The target is a PDZ domain-containing protein from Rotaria socialis, and the binder is a 66-residue minibinder.

Target sequence: MSTYTMLHVTIQRDSNSVPWGFRMAGGRDHGGPLQIQTVNPNSLSERCGMRTNDYILRIGQISAEFLQHQEAHELIKRQSNVLDLILQRGAVPTTADYNSRANFPTHQPAQHRPPAHVVPQSQYQPPPQHHSSQVFI

Starting binder sequence: PSYRERLRNRRGPGLNVIDDPEDQREPMRVRMRMMRMMREGPPYRNPNSPARRALDAALAAMEAFL

The two are predicted to dock like this:
């Protein structure tokens, strides 16, 4: 049951010209939840423990559940020297998460990476949309 | 130490795990609403898929927790 962790992350920067160091995807108008898409290596975000695929649940004092993509982007840009986030780490359950409920792979030769069907579809993605007007923040 | 104690003791940037159930309730409600939105897209949209069953089981457990 514990396939996720909730995290409170606080990131500090000396100036508004310093990027936080991550990009996000999703939003109410994009058909999916707000989620960290990339975290730049050696960035403030990485040093504070942010990771790719973390879901954003709160930005500052604002719940993320109703934010459109651009609204979340603007909200983050308006933060000054401190960005305070609540994140959820850990996937929404997948077949792999369900099967790994503790009792199979950790001690067996069957641990050999199973033949790529553990996550068959998600590993060959079409080129992502990209472009996007998303510049990392 | 508890999440609230760690937060009181932390003066700067960093990360704390939110592990007290009372402090998890509001973020968990947000997570449940986001998971319900994901339920309508692939791979969860198929009601007979293993991914959907796992998602629905997780939602049910979270509702029981709340």
């Amino acid at each position: 049951m514990s396939t996720y962790t909730m995290l409170h992350v606080t990131i500090q920067r000396d100036s508004n010209s310093v990027p936080w160091g991550f990009r996000m995807a999703g939003g109410r108008d994009h058909g999916g939840p707000l989620q960290i898409q990339t975290v730049n290596p050696n960035s403030l975000s990485e040093r504070c423990g942010m990771r790719t695929n973390d879901y954003i649940l709160r930005i500052g004092q604002i719940s993320a559940e109703f934010l459109q993509h651009q609204e979340a982007h603007e909200l983050i840009k308006r933060q000054s020297n401190v960005l305070d986030l609540i994140l959820q780490r850990g996937a929404v359950p997948t077949t792999a998460d369900y099967n790994s409920r503790a009792n199979f792979p950790t001690h067996q030769p069957a641990q050999h990476r199973p033949p790529a069907h553990v996550v068959p579809q998600s590993q060959y993605q079409p080129p992502p949309q990209h472009h996007s007007s998303q510049v990392f923040i | 130490p508890s999440y609230r104690e760690r937060l009181r003791n932390r003066r700067g940037p960093g990360l704390n795990v939110i592990d007290d159930p009372e402090d998890q309730r509001e973020p968990m409600r947000v997570r449940m609403r986001m998971m319900r939105m994901m339920r309508e897209g692939p791979p969860y949209r198929n009601p007979n898929s293993p991914a959907r069953r796992a998602l629905d089981a997780a939602l049910a457990a979270m509702e029981a927790f709340l």

Everything said here about structure and binding comes from computation; none of it has been measured.

In the starting design, Met28 sits on the binder's second helix, where its side chain packs against the target's Tyr4 and Met6. What does the mutation M28Q do, putting a polar amide of similar length in its place?

Predicted affinity is much lower, and the starting design stays the running best. The model gives no dependable placement for Gln28, so its contacts can't be read. A likely reason is polarity: an amide is a poorer partner than a thioether chain for a surface that includes Met6.

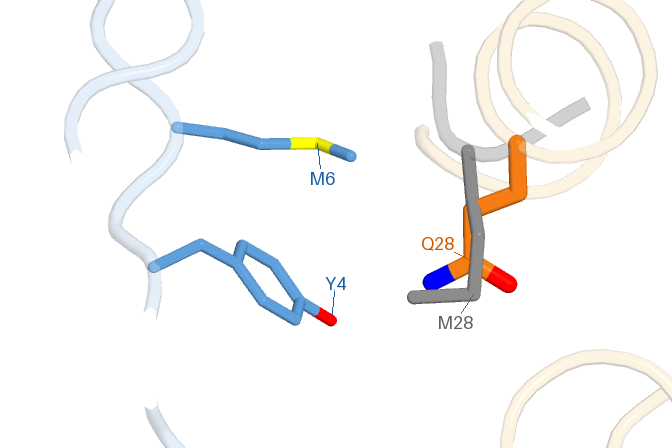
Close-up of M28Q laid onto the earlier design's pose, with the old side chain gray, the new one orange, and the target's Tyr4 and Met6 blue. Here and below, any dashes link polar atoms that lie close in one sampled model; the description keeps to bonds found in a majority of the models.

Two alanines on the binder's third helix come next. Ala54 packs on the target's Pro93 and Tyr98, while Ala61 only grazes the target's Met1. What if both become larger, through A54M and A61M together?

The modelled interaction gets much weaker, and the running best is unchanged. Neither methionine has a trustworthy position in the model. Added bulk may be hard to fit between this helix and the target, but the pair doesn't show which mutation does the harm.

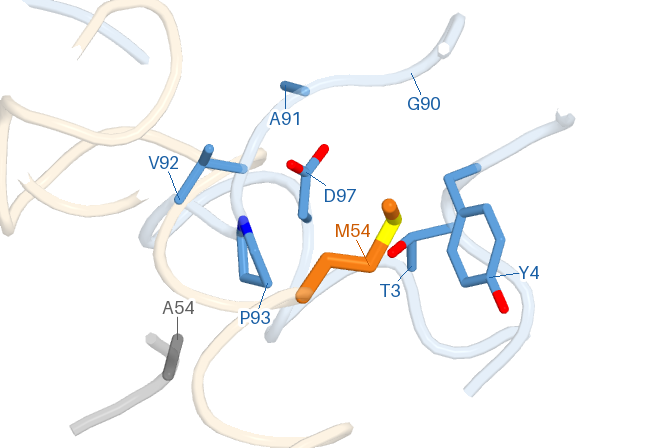
Close-up of A54M laid onto the earlier design's pose, with target residues including Tyr4, Pro93 and Asp97.

Tyr44 lies in a binder loop, and its side chain hydrogen-bonds to the backbone of the target's Pro93. Does Y44L, which keeps a sizeable side chain but removes the hydroxyl, serve as well?

It doesn't: predicted affinity drops by a large margin, and the variant is set aside. Where Leu44 goes is unclear in the model. Leucine's side chain cannot form a hydrogen bond, so losing that link is a plausible part of the cost.

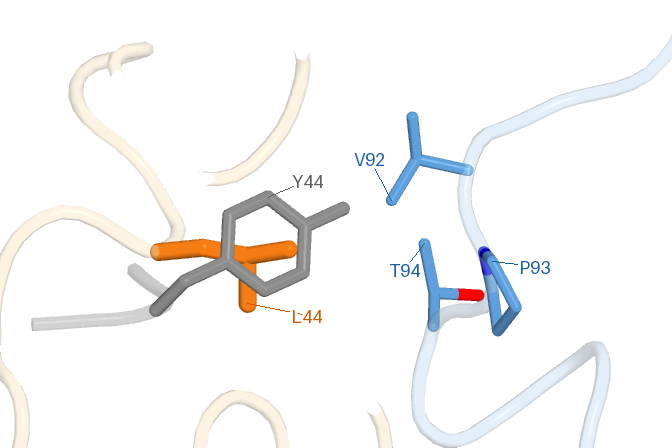
Close-up of Y44L laid onto the earlier design's pose, with the target's Val92, Pro93 and Thr94.

Near the start of the binder's first helix, Tyr3 packs on the target's His8 and hydrogen-bonds to it. How much depends on this residue if Y3L takes both the ring and the hydroxyl away?

Predicted affinity is essentially level, so the running best stays in place. Leu3 makes no lasting contact with the target. Elsewhere, the binder's Glu26 gains a salt bridge with the target's Arg58, which may offset the loss.

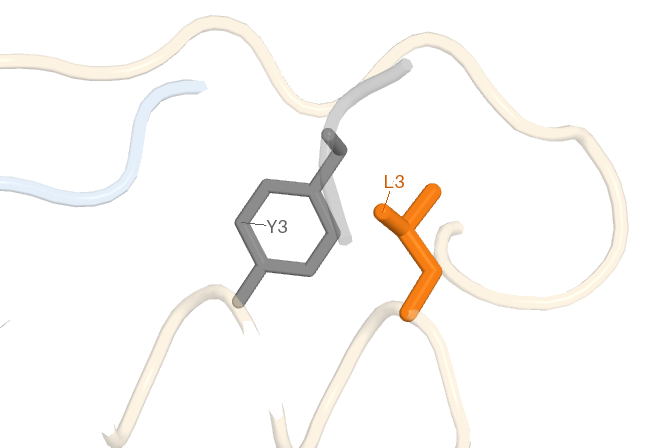
Close-up of Y3L with the old binder laid onto the new pose; no target residue is close enough to be drawn.

Leu7, also on the first helix, packs on the target's His8, and Ala58 on the third helix packs on the target's Pro93. What follows from making both larger, with L7Y and A58V in one variant?

The modelled interaction becomes far weaker, and the running best holds. Neither new side chain is placed reliably. Both mutations add size, which may crowd the interface, but their effects can't be separated.

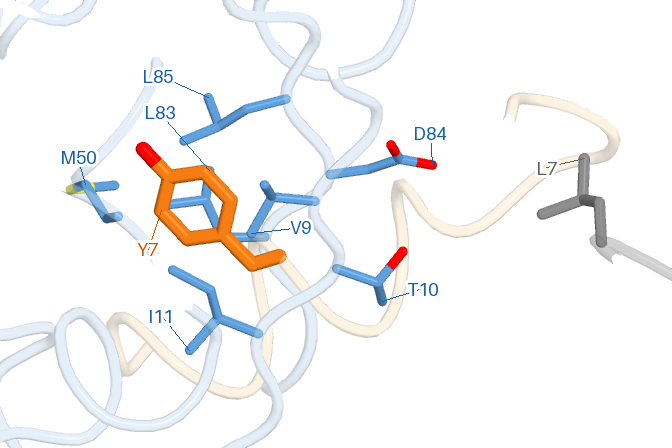
Close-up of L7Y laid onto the earlier design's pose, with target residues including Val9, Ile11, Met50 and Leu83.

Gln24 begins the stretch of the second helix that faces the target, and it packs on the target's Met6. Q24N keeps the amide but shortens the side chain by one carbon. Is that a small change in effect as well?

No, predicted affinity is much lower, and Gln24 is kept. The model leaves the position of Asn24 uncertain. With the chemical group unchanged, reach is the natural suspect: the shorter chain may not cover Met6 as well.

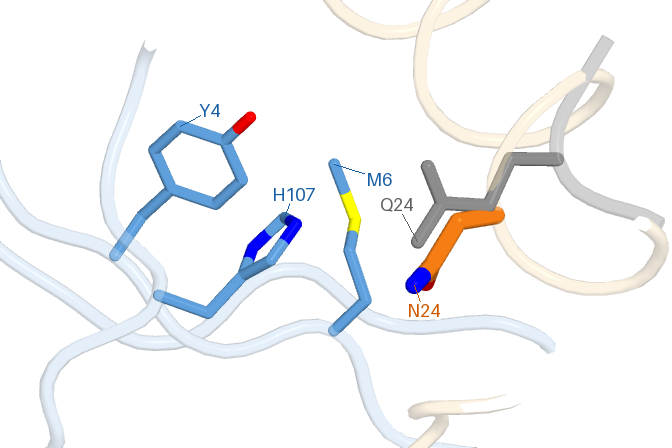
Close-up of Q24N with the target's Tyr4, Met6 and His107.

Leu15 belongs to the binder's strand and packs on the target's Leu7, Val9 and Gly49. Pro27, on the second helix, packs on the target's Met6 and Ile86. What is the result of L15Q together with P27M?

This variant has lower predicted affinity, and the running best remains the starting design. The model settles neither new residue. Gln15 brings a polar group to a largely hydrophobic patch, a reasonable source of loss, though P27M may contribute too.

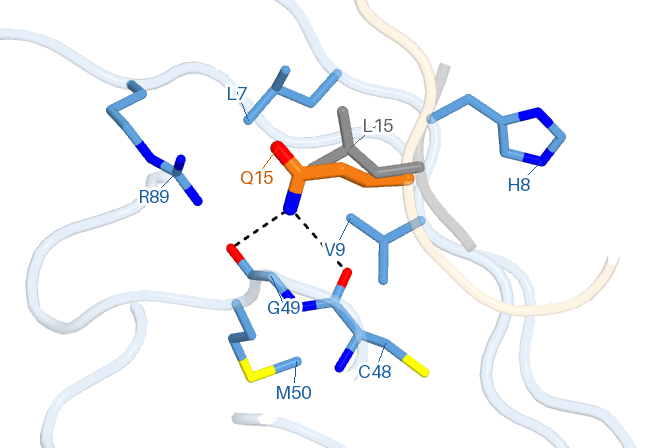
Close-up of L15Q with target residues including Leu7, Val9, Cys48 and Gly49.

Now take position 27 alone. P27V replaces the proline that packs on the target's Met6 and Ile86 with another compact, nonpolar residue. Does the predicted binding change?

Predicted affinity is higher, and the variant with Val27 becomes the running best. Val27 touches the same two target residues, so its own contacts don't explain the gain. The pose shifts around it: the binder's Arg31 leaves the target's Gln88 and forms a salt bridge with Glu65, an attraction of opposite charges that may help. There are costs too, as Met28 loses Tyr4 and the binder's Arg4 comes near the target's Arg58, a like charge.

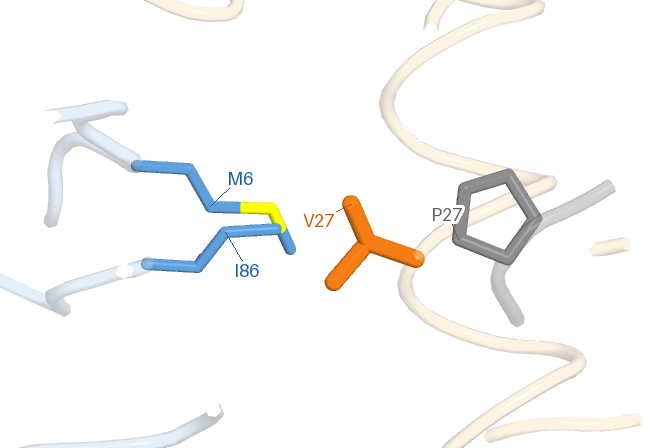
Close-up of P27V with the old binder laid onto the new pose, and the target's Met6 and Ile86.

Asn16 sits in the middle of the binder's strand, where its backbone pairs with the backbone of the target's His8. The mutation N16I leaves the backbone in place and swaps a polar side chain for a greasy one. What happens?

The modelled interaction gets stronger, and N16I joins P27V in the running best. The backbone pairing with His8 persists. As the pose shifts, the binder's Tyr3 regains a hydrogen bond to His8, Arg10 packs on the target's Thr10, and Arg4 moves away from Arg58. Relief of that like-charge repulsion is one possible contributor.

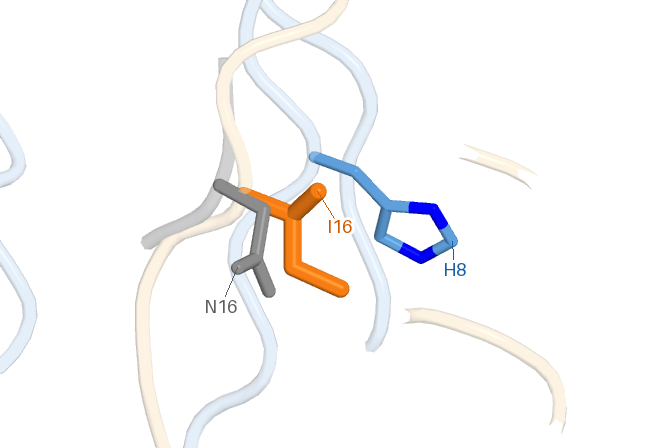
Close-up of N16I with the target's His8.

Would a different nonpolar side chain do better at the same place? I16M tests a longer, unbranched one, starting from an Ile16 whose only listed contact is the backbone pairing with the target's His8.

Predicted affinity is lower, and Ile16 stays. Met16 keeps the backbone pairing and even packs on His8, while the binder's Ala58 loses the target's Phe66. The contacts don't account clearly for the result, but it suggests that being nonpolar is not enough here and that side-chain shape matters.

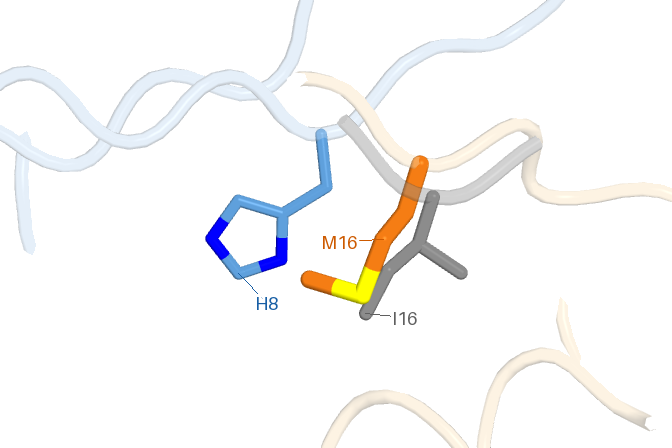
Close-up of I16M with the target's His8.

In the running best, Leu15 still packs on the target's Leu7, Val9 and Gly49, and Met35 on the second helix packs on Glu65 and Phe66. What does the pair L15I and M35Q achieve?

It lowers predicted affinity, so neither mutation is carried forward. Ile15 touches the same target residues as before, and Gln35 adds a hydrogen bond to Glu65. Yet the pose shifts and contacts disappear elsewhere, including the binder's Arg31 with Leu57 and Leu55 with Phe66. Those losses may outweigh the new bond; the pair leaves the responsible mutation unidentified.

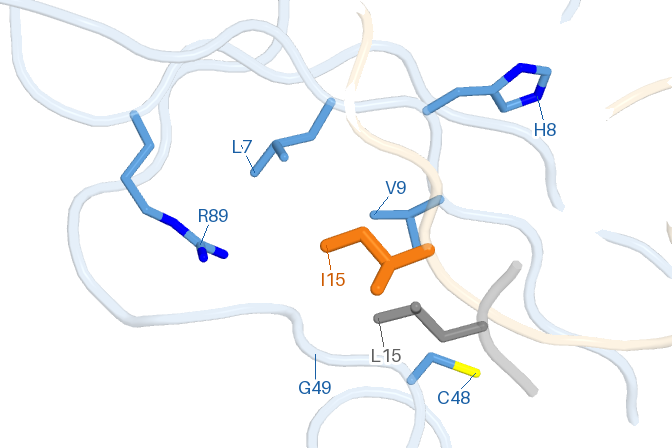
Close-up of L15I with target residues including Leu7, Val9, Cys48 and Gly49.

Ala54 now packs on the target's Ala102. If A54H puts a larger, aromatic side chain there, does the wider reach pay off?

Predicted affinity falls, and Ala54 is retained. His54 does reach further, packing on the target's Arg101, Ala102 and Phe104, while the binder's Met34 loses Ser63. More contact with weaker predicted binding is not explained by the contact list; the extra bulk may simply fit poorly.

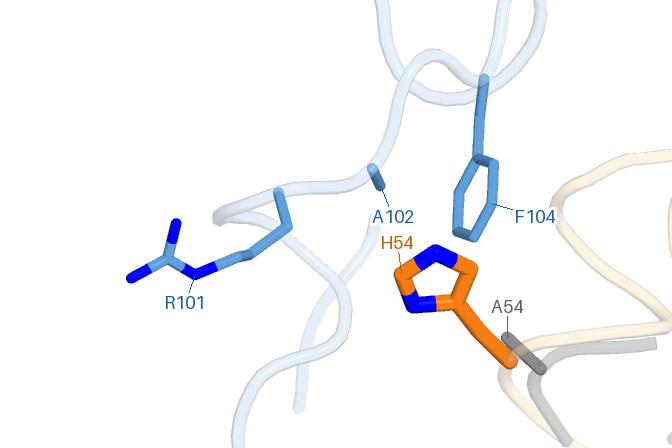
Close-up of A54H with the old binder laid onto the new pose, and the target's Arg101, Ala102 and Phe104.

Back on the second helix, Gln24 packs on the target's Met6. Asparagine is shorter; Q24R goes the other way, with a longer side chain that carries a positive charge. How does it fare?

Predicted affinity barely moves, and the running best keeps Gln24. Arg24 packs on both Tyr4 and Met6 of the target, but the binder's Met35 loses its contact with Glu65. Together with the asparagine result, this fits a position that needs length and can accept a charge.

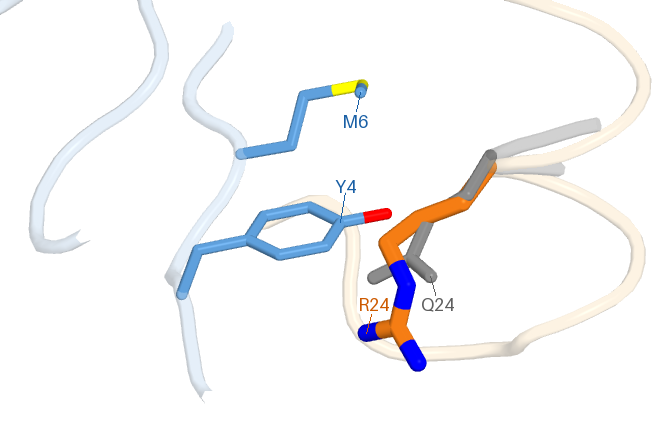
Close-up of Q24R with the target's Tyr4 and Met6.

Pro50, on the third helix, packs on the target's Pro105 near the edge of the contact area. What if P50E exchanges it for an acidic residue?

The modelled interaction gets weaker, and the variant is dropped. Glu50 has no lasting contact with the target. The pose shifts, and the same helix loses ground: Ala54 leaves Ala102, while Ala57 and Ala58 leave Tyr98. A charged side chain is probably a poor substitute for nonpolar packing against a proline.

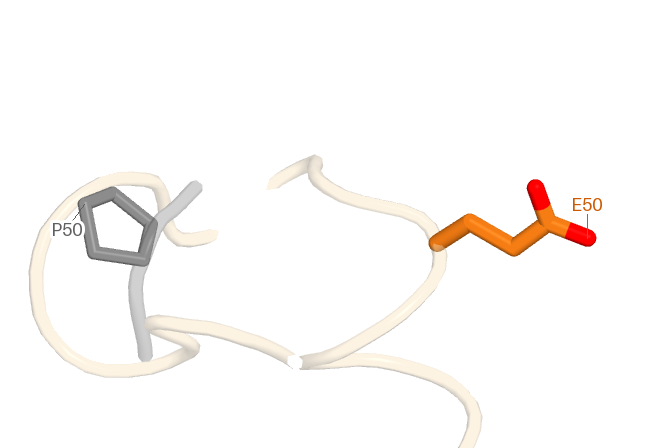
Close-up of P50E with the old binder laid onto the new pose; no target residue is close enough to be drawn.

In the running best, Met28 has shifted and makes only slight contact with the target's Thr94. With so little at stake on paper, is M28E tolerated?

Predicted affinity is much lower, so methionine remains. Glu28 only brushes Tyr4 and Met6. Around it, the binder's Arg31 gives up its salt bridge with Glu65, though it gains a hydrogen bond to Tyr4, and Met35 loses Glu65. As with glutamine, a polar group beside Met6 is a likely handicap, here with a charge as well.

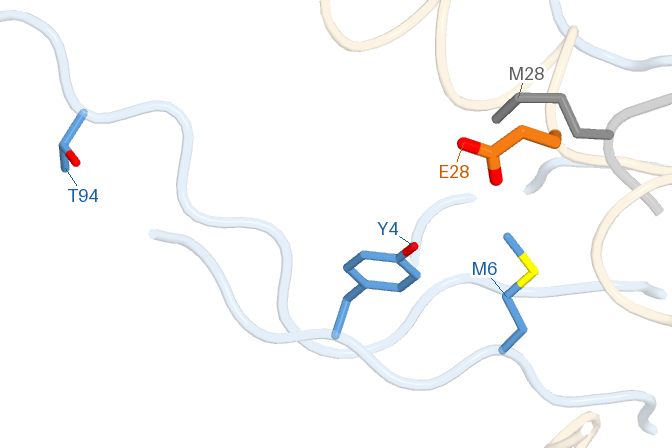
Close-up of M28E with the target's Tyr4, Met6 and Thr94.

Arg31 packs on the target's Leu57 and Ser63 and forms a salt bridge with Glu65; Met35, one turn along, packs on Glu65 and Phe66. What becomes of the interface with R31Y and M35E together?

It is predicted to bind less well, and both original residues stay. Tyr31 packs on Leu57, Gln88 and Val92, but Glu35 hardly meets the target, only skimming Val92 and Tyr124. An acidic group is ill suited to replace methionine's nonpolar packing, which may explain part of the drop. How much belongs to R31Y is unknown.

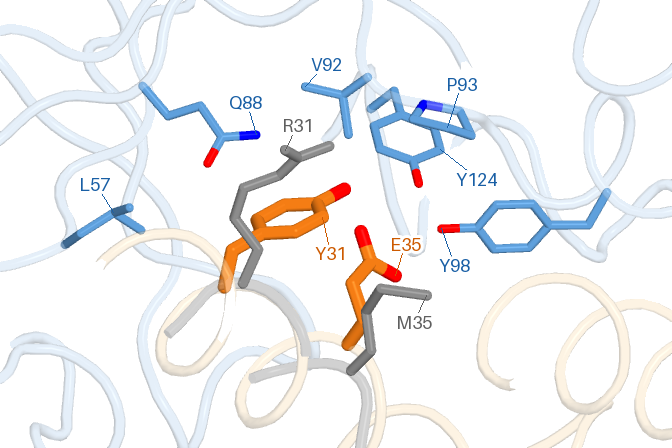
Close-up of R31Y and M35E with the old binder laid onto the new pose, and target residues including Leu57, Gln88, Val92 and Tyr124.

Gly14 opens the binder's strand, its backbone hydrogen-bonded to the backbone of the target's Thr10. G14L leaves that backbone but adds a bulky side chain. Can the strand carry it?

Predicted affinity falls steeply, and Gly14 is kept. The backbone bond to Thr10 survives, while the binder's Arg10 loses its packing on that same residue. Since glycine has no side chain at all, leucine's size is the likeliest problem.

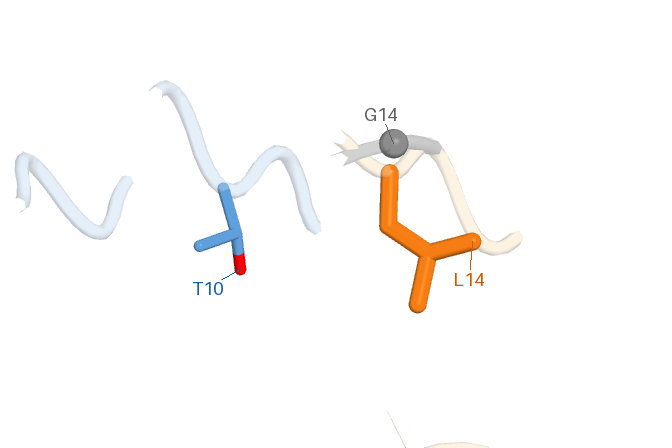
Close-up of G14L with the target's Thr10.

The second helix offers one more pair. Arg31 still packs on Leu57 and Ser63 and holds its salt bridge with Glu65, and Met34 packs on Ser63. What is the effect of R31M with M34F, which gives up a charge and adds an aromatic ring?

Predicted affinity is higher, and this variant becomes the running best. Met31 packs on the target's Tyr4, Met6, Leu57 and Gln88, and Phe34 on Pro33, Leu34, Tyr55 and Leu57. The binder's Val27 and Val30 also gain Leu57, while Met35 loses Glu65 and Phe66. Broader nonpolar packing plausibly repays the lost salt bridge, but the two mutations are not tested apart.

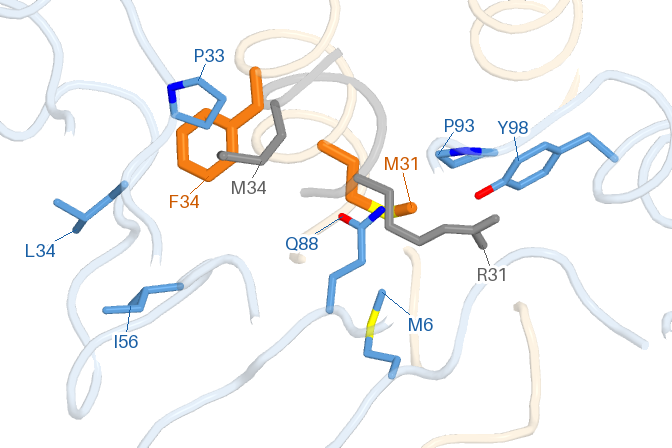
Close-up of R31M and M34F with the old binder laid onto the new pose, and target residues including Met6, Pro33, Leu34 and Gln88.

Which design is the overall best? It is this last one, which carries P27V, N16I, R31M and M34F relative to the start, and its predicted affinity is far higher than the starting design's.

Final binder sequence: PSYRERLRNRRGPGLIVIDDPEDQREVMRVMMRFMRMMREGPPYRNPNSPARRALDAALAAMEAFL

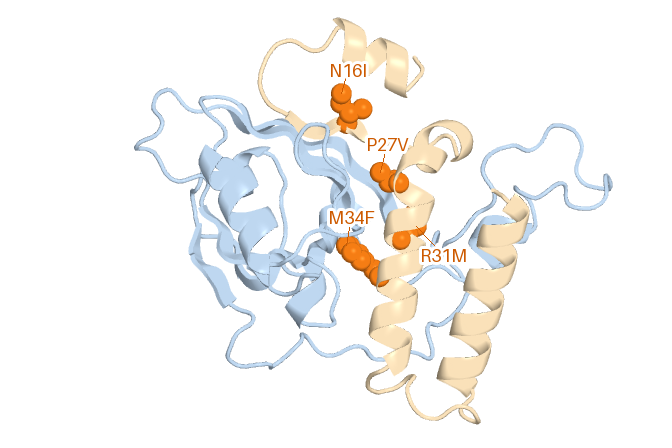
The whole final complex, with the target pale blue, the binder pale orange, and the side chains that differ from the start shown as orange spheres.

What, then, does this target want from a binder? The predictions favor a strand that pairs with the target's backbone at Met6, His8 and Thr10. Within it, position 14 should stay glycine, since leucine costs a great deal. Position 16 prefers isoleucine to methionine, and isoleucine also improves on asparagine. Leucine at 15 covers the target's Leu7, Val9 and Gly49; both replacements there lower predicted affinity, but each comes with a second mutation, so the case for leucine is suggestive only.

The second helix carries a broad nonpolar face. Valine suits position 27 better than proline, beside the target's Met6 and Ile86. Position 28 favors methionine, and both polar replacements, glutamine and glutamate, are heavily penalized. Methionine at 31 and phenylalanine at 34 work as a pair over a surface that includes Met6, Pro33, Tyr55 and Leu57, with their separate shares unknown. Position 24 needs a long side chain: glutamine and arginine are about equal, while asparagine is much worse. Polar residues at 35 look unwise, though both were tried only in pairs.

On the third helix, the predictions favor alanine at 54, where histidine alone is unfavorable even with added contacts, and proline rather than glutamate at 50. Larger residues at 58 and 61 appear only in unsuccessful pairs, so caution there is provisional. In the loop, tyrosine at 44 is strongly preferred to leucine, whereas position 3 tolerates leucine in place of tyrosine.

The broader lesson is to match nonpolar surface with nonpolar side chains of the right size, and to avoid polar groups near Met6 unless, as at position 24, a long side chain is already accepted. A longer contact list is no guarantee: histidine at 54 and methionine at 16 both touch more of the target and are still predicted to bind less well.